# Side-chain swaps in a minibinder against a GIY-YIG protein

The target is a bacterial GIY-YIG domain-containing protein.

Target sequence: MRHSYVYILINETNTVLYIGVTNNLIKRIYQHKMKLASGFTSKYNVNKLIYYEIYEDITEAIKREKQLKGGSRKKKIDLIIKSNPNFTDLYQEIASS

Starting binder: MSEFARRAQEAMNEILKMNFTLEQIKAMLKAMKPVTRKAERVFEEAKREAEGDPELAREVEEAIGLFWKLMLQLFDKLDKEKKELEAEEAAQ

This is the structural model for those sequences.
Amino acid sequence: MRHSYVYILINETNTVLYIGVTNNLIKRIYQHKMKLASGFTSKYNVNKLIYYEIYEDITEAIKREKQLKGGSRKKKIDLIIKSNPNFTDLYQEIASS
Amino acid sequence: MSEFARRAQEAMNEILKMNFTLEQIKAMLKAMKPVTRKAERVFEEAKREAEGDPELAREVEEAIGLFWKLMLQLFDKLDKEKKELEAEEAAQ
């Protein structure tokens, strides 16, 4: 079964957020860190993974992504700190499991 | 596939124990981009070839997942050591 992920990246100064969806979180995070993804995230060095959600249905993941993008910055921050208050980069967690 | 995954992780663990010079690290990071772009093309072909064979398709997806997991581990080591070595040079 293939999972879908909604994820949130932040830059090193914790000032710029990016929200995305993917069917391969590990690959996508690698691409952001290696700057293989172009555009906004590479330009602003937005590559620290601070939040993700897992879905079995890509349609639900896309719906969630749109919901998060439409919400306020404060709402996103409140969501993140419930599970990751120190804004720790979660890539080691996904790479080791 | 789990035995193959175990052997691949053990090989990566040996690489992760190695000490590289700053110049070696920079060269490896530079080389990783074209290697992973080529690997992506190979993986897409393998997925197409496995269509219609569920067991093969599962094995292909597991191999792809393992590849990206190992590449992220390698990147973490190289990037961390690069920053440490650069900080040491700046402090001299």

All structures and effects of sequence changes described here are computed, not measured.

## 1. Position 32

Problem. In the binder's second helix, Met32 rests against target Tyr30. What does swapping methionine 32 to arginine do?

Solution. Predicted affinity falls sharply, and the binder cannot be placed reliably. A charge probably suits this ring contact poorly. The starting design remains the running best, the basis of each variant until another replaces it.

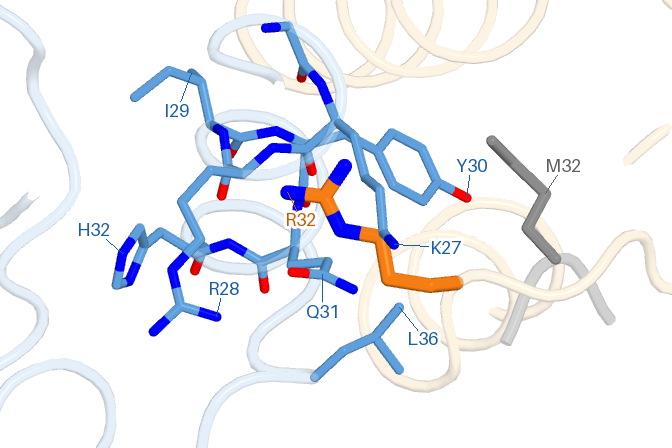
Methionine 32 (gray) to arginine (orange), overlaid on the earlier pose, with target residues including Tyr30 in blue. Each close-up shows one of several predicted models, with close polar atoms joined by dashes; the text counts only contacts that most of the models share.

## 2. Position 75

Problem. Phe75, in the binder's third helix, contacts target Tyr30, Lys33 and Met34. How does phenylalanine 75 to glycine fare?

Solution. The swap is predicted to destabilize the complex, leaving its geometry uncertain. Glycine offers no side chain for packing and may loosen the helix.

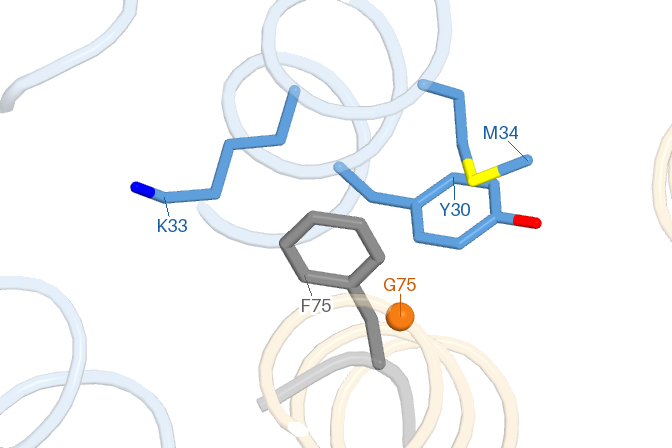
Phenylalanine 75 to glycine, beside target Tyr30, Lys33 and Met34.

## 3. Position 40

Problem. The binder's second-helix Glu40 forms a salt bridge with target Lys27 and hydrogen-bonds to Gln31. What follows from glutamate 40 to valine?

Solution. The swap is predicted to be harmless. Valine only grazes target Gln31, but binder Thr36 gains a hydrogen bond to target Tyr30, perhaps compensating. Glutamate stays.

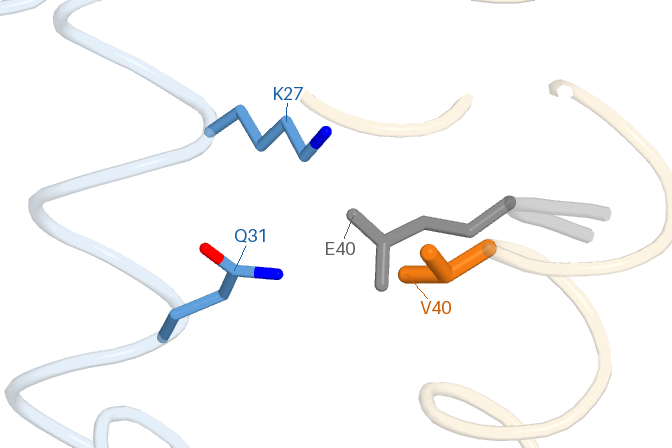
Glutamate 40 to valine, beside target Lys27 and Gln31.

## 4. Position 36

Problem. Binder Thr36, in the second helix, lies against target Tyr30. What does threonine 36 to glycine do?

Solution. Predicted affinity decreases, and no dependable arrangement emerges. Lost contact with the ring or a more flexible helix could be responsible.

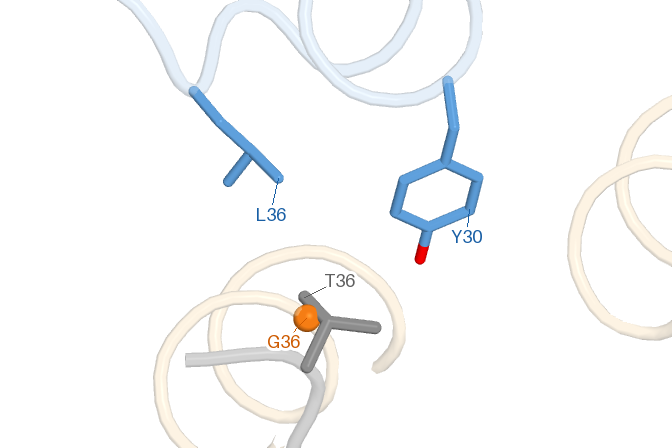
Threonine 36 to glycine, near target Tyr30 and Leu36.

## 5. Position 72

Problem. The binder's third-helix Leu72 nestles among target Tyr30, Tyr91, Ile94 and Ala95. How does leucine 72 to histidine fare?

Solution. It is predicted to be very harmful, and the binder's placement becomes unclear. This largely hydrophobic pocket probably disfavors a polar ring.

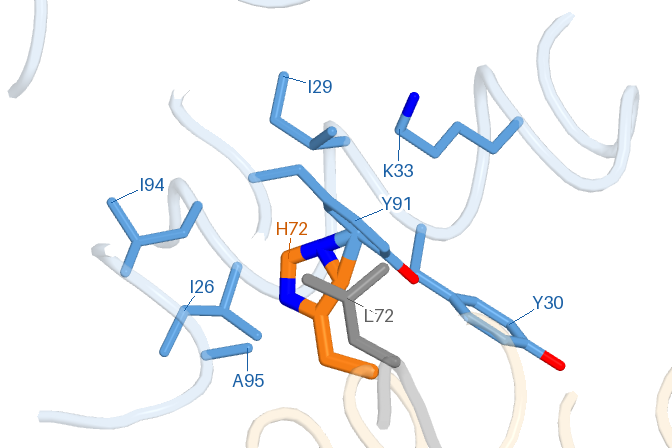
Leucine 72 to histidine, among target Tyr30, Tyr91, Ile94 and Ala95.

## 6. Position 76

Problem. Binder Asp76, in the third helix, touches and hydrogen-bonds to target Tyr91. What follows from aspartate 76 to glycine?

Solution. The swap is predicted to boost binding greatly, and this variant becomes the running best. Glycine hardly reaches Tyr91, while binder Met32 gains target Met34, and binder Thr36 hydrogen-bonds to target Tyr30 and contacts Leu36. Removing a carboxylate that is costly to bury may let the helices settle better.

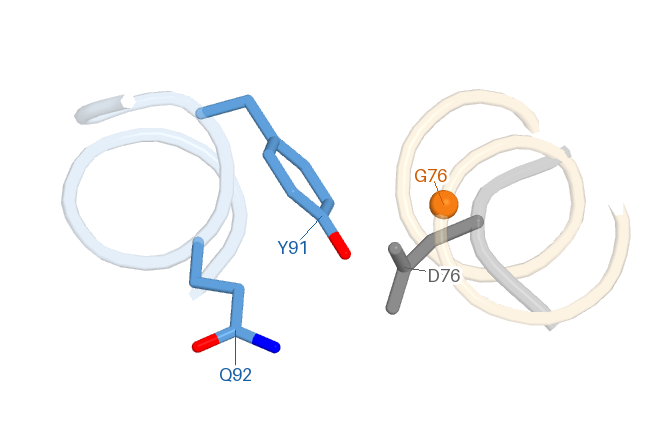
Aspartate 76 to glycine, near target Tyr91 and Gln92.

## 7. Position 72

Problem. Binder Leu72 now contacts target Ile26, Ile29, Tyr30, Tyr91, Ile94 and Ala95. What does leucine 72 to tyrosine do?

Solution. Predicted affinity is far lower. Tyrosine reaches target Lys27 and makes a backbone hydrogen bond with Tyr91, but loses Ile29, Ile94 and Ala95. Like histidine, it seems to fit the pocket less well than a branched aliphatic chain.

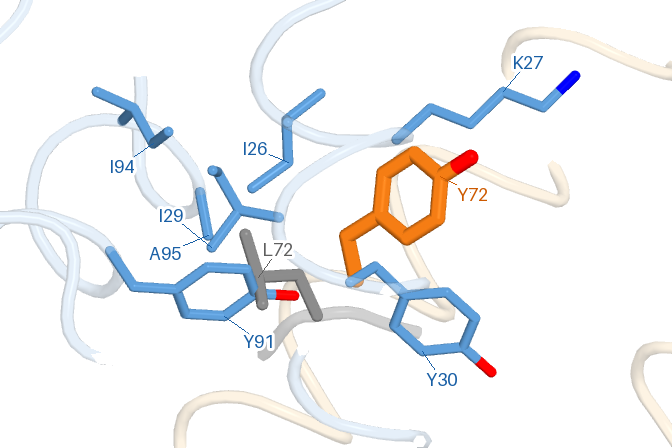
Leucine 72 to tyrosine, among target Ile26, Lys27, Tyr30 and Tyr91.

## 8. Position 83

Problem. The binder's third-helix Lys83 forms a salt bridge with target Glu12. How does lysine 83 to arginine compare?

Solution. Predicted affinity is essentially unchanged. Arginine keeps the bridge, suggesting that either positive side chain serves. Lysine stays.

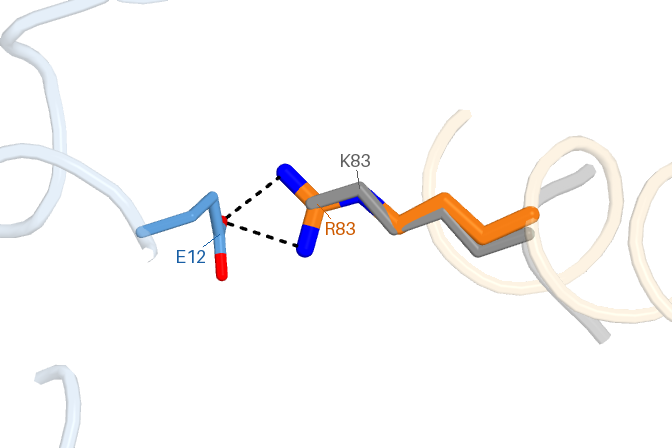
Lysine 83 to arginine, beside target Glu12.

## 9. Position 37

Problem. Binder Arg37, in the second helix, just brushes target Leu36. What follows from arginine 37 to tryptophan?

Solution. The swap is predicted to be neutral and is not kept. Tryptophan finds no lasting target contact, so its large ring apparently goes unused.

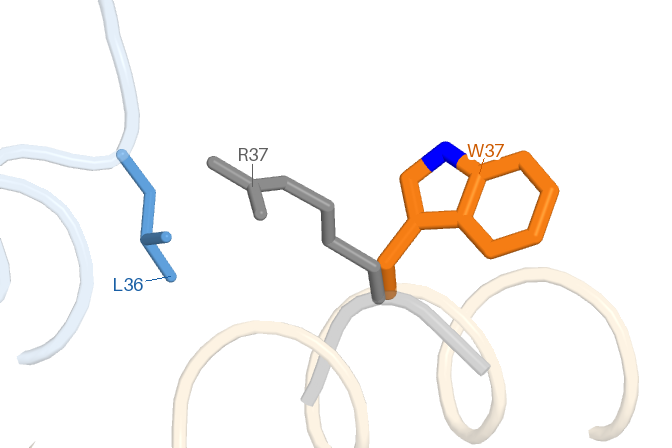
Arginine 37 to tryptophan, near target Leu36.

## 10. Position 68

Problem. The binder's third-helix Trp68 leans on target Lys27 and Tyr30. What does tryptophan 68 to valine do?

Solution. It is predicted to destabilize the complex severely. Valine touches both residues and target Ile26, but binder Glu40 loses its polar bonds and binder Phe75 leaves target Tyr30. The broad indole may support the surrounding interface.

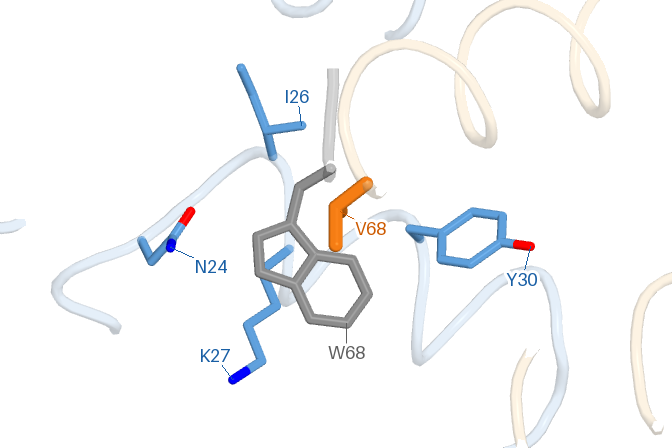
Tryptophan 68 to valine, beside target Ile26, Lys27 and Tyr30.

## 11. Position 33

Problem. The binder's own Lys33, in the second helix, lies against target Met34 and Leu36. How does lysine 33 to alanine fare?

Solution. Predicted affinity holds steady. Alanine only skims both residues, so the long chain and its charge appear dispensable. The running best keeps lysine.

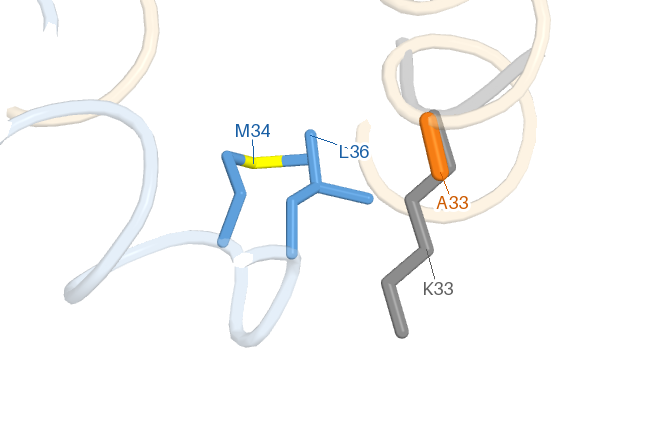
Lysine 33 to alanine, near target Met34 and Leu36.

## 12. Position 82

Problem. Binder Lys82, in the third helix, has no consistent target contact. What follows from lysine 82 to valine?

Solution. The swap is predicted to diminish binding. Valine also lacks a target partner, so contacts do not explain the result; its low helix propensity might.

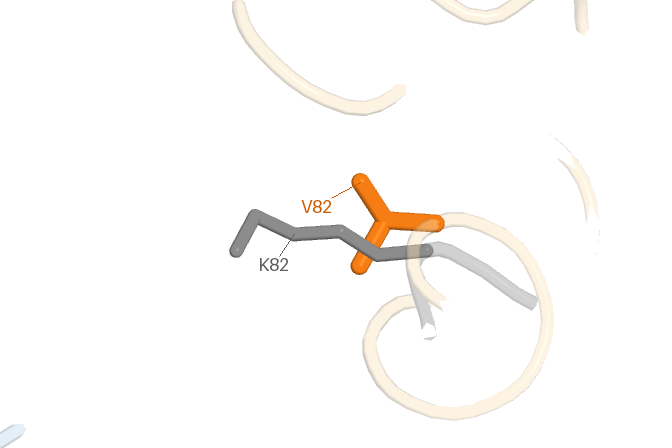
Lysine 82 to valine, with no target residue close enough to show.

## 13. Position 33

Problem. Binder Lys33 still contacts target Met34 and Leu36. What does lysine 33 to glycine do?

Solution. Predicted affinity is lower. Glycine retains only a faint contact with Met34, and binder Thr36 loses target Leu36. Since alanine is tolerated, the likely cause is helix flexibility or loss of the last side-chain carbon.

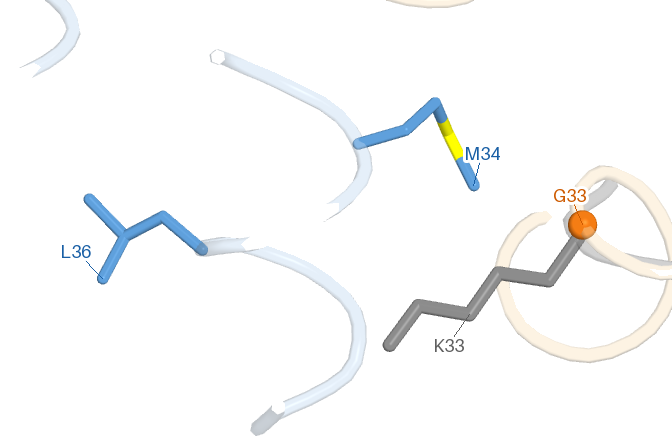
Lysine 33 to glycine, near target Met34 and Leu36.

## 14. Position 76

Problem. Binder Gly76 scarcely meets target Tyr91. How does glycine 76 to isoleucine compare?

Solution. The swap is predicted to be harmful. Isoleucine presses against target Tyr91 and Gln92, while binder Leu72 loses that tyrosine. Aspartate also trails glycine, which suggests that bulk here gets in the way.

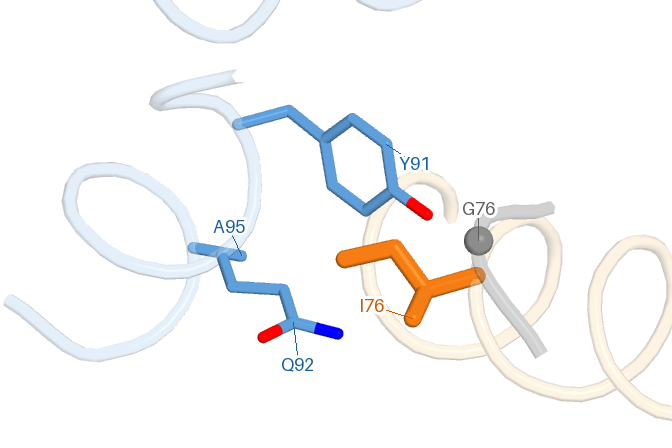
Glycine 76 to isoleucine, beside target Tyr91, Gln92 and Ala95.

## 15. Position 75

Problem. Binder Phe75 sits against target Tyr30, Lys33 and Met34. What follows from phenylalanine 75 to glutamine?

Solution. Predicted affinity increases greatly, making this variant the running best. Glutamine keeps all three partners, and binder Glu40 regains packing against target Lys27. These contacts hardly explain so large a gain. A slimmer, polar chain may fit better while preserving packing that glycine cannot supply.

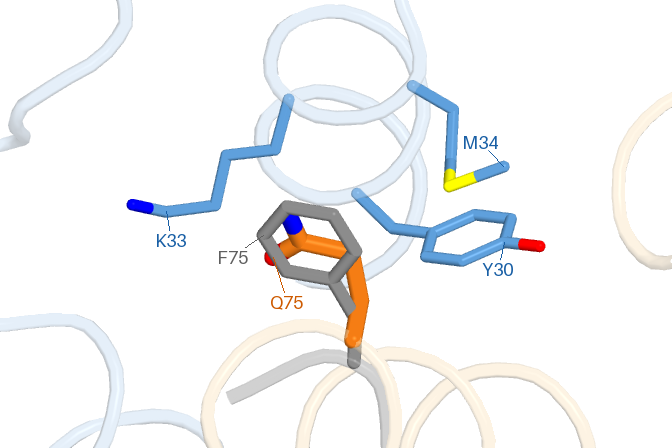
Phenylalanine 75 to glutamine, beside target Tyr30, Lys33 and Met34.

## 16. Position 68

Problem. Binder Trp68 still rests on target Lys27 and Tyr30. What does tryptophan 68 to glutamate do?

Solution. It is predicted to diminish binding drastically, with no trustworthy placement of the binder. Glutamate could in principle pair with Lys27, but like valine it probably cannot replace the large aromatic surface.

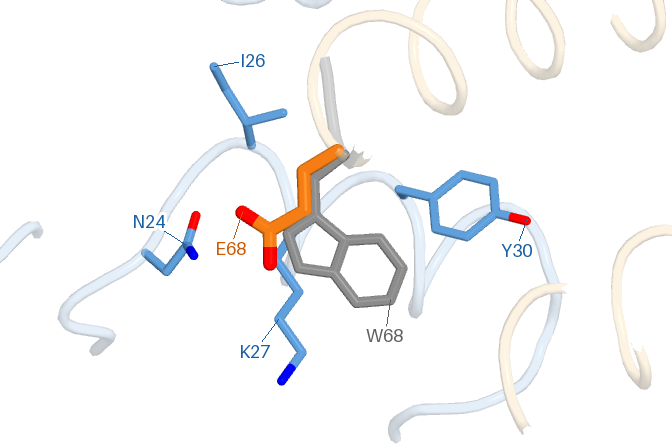
Tryptophan 68 to glutamate, overlaid on the earlier pose near target Lys27 and Tyr30.

## 17. Position 36

Problem. Binder Thr36 now hydrogen-bonds to target Tyr30 and touches both it and Leu36. How does threonine 36 to serine fare?

Solution. The swap is predicted to stabilize the complex and joins the running best. Serine keeps both interactions with Tyr30, while binder Arg37 takes over against target Leu36. Shedding a methyl may ease the fit while retaining the hydroxyl that glycine lacks.

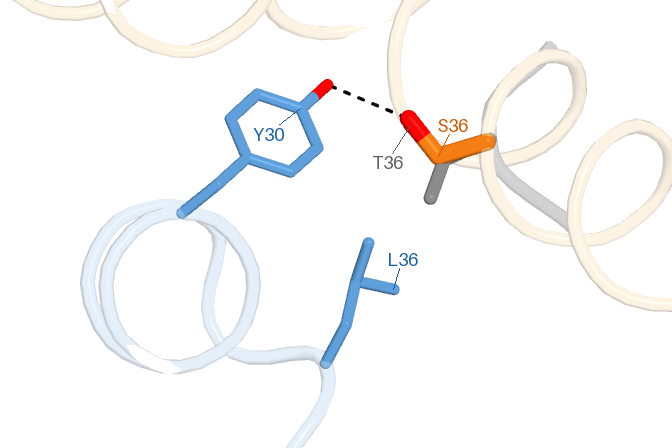
Threonine 36 to serine, near target Tyr30 and Leu36.

## 18. Position 69

Problem. The binder's third-helix Lys69 contacts target Ala95 and hydrogen-bonds to the backbone of Ser97. What follows from lysine 69 to tyrosine?

Solution. Predicted affinity drops steeply. Tyrosine touches target Ala95 and Ser96 and bonds to the Ala95 backbone instead, while binder Leu72 loses target Lys33. A flexible, positive chain may better suit the target's C-terminal end.

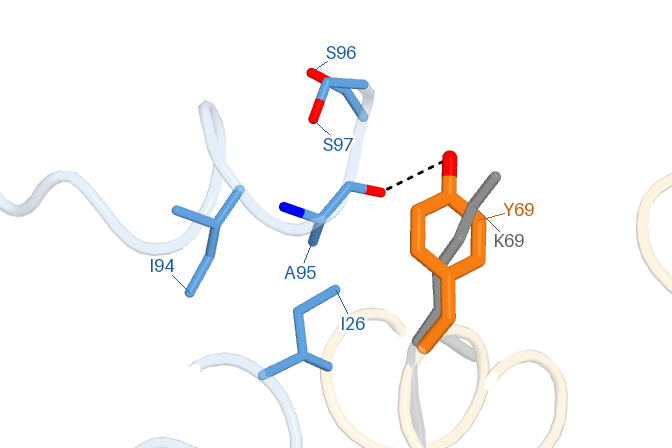
Lysine 69 to tyrosine, beside target Ala95, Ser96 and Ser97.

## 19. Position 32

Problem. Binder Met32 now lies against target Tyr30 and Met34. What does methionine 32 to leucine do?

Solution. Predicted affinity decreases. Leucine only grazes both residues, so this site seems to favor methionine's reach as well as its nonpolar character.

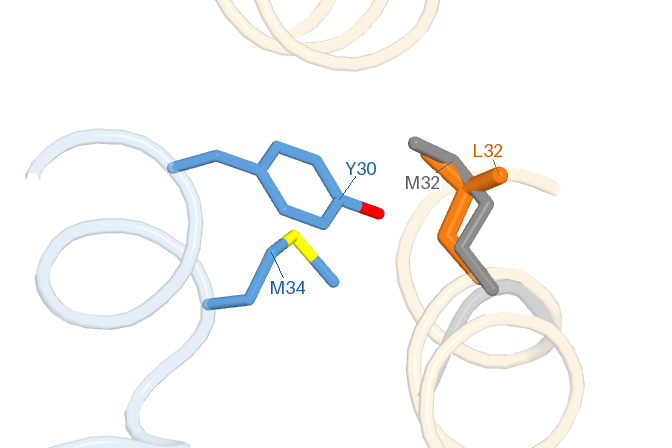
Methionine 32 to leucine, near target Tyr30 and Met34.

## What this target wants

The best design overall is variant 17, combining aspartate 76 to glycine, phenylalanine 75 to glutamine and threonine 36 to serine. Its predicted affinity is far higher than the starting binder's, and its interface is modelled with confidence.

Final binder: MSEFARRAQEAMNEILKMNFTLEQIKAMLKAMKPVSRKAERVFEEAKREAEGDPELAREVEEAIGLFWKLMLQLQGKLDKEKKELEAEEAAQ

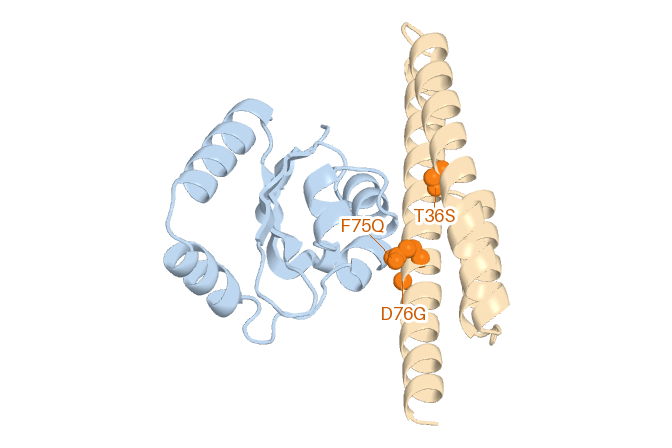
The final complex, with the target pale blue, the binder pale orange and side chains differing from the start as orange spheres.

The predictions favor a binder that surrounds target Tyr30 with a long nonpolar Met32, a broad aromatic Trp68 and an aliphatic Leu72, which also reaches target Tyr91, Ile94 and Ala95. Around this core, they prefer a small hydroxyl-bearing side chain at binder position 36, glutamine at 75, glycine at 76, and lysine at 69 facing the target's C-terminus. Binder positions 33, 37, 40 and 83 each tolerate at least one replacement.

They disfavor the charged replacements tried at binder positions 32 and 68, shorter nonpolar chains at those sites, polar rings at 69 and 72, and bulk at 76. Glycine at 33, 36 or 75 also lowers predicted affinity, as does valine at 82, away from the interface.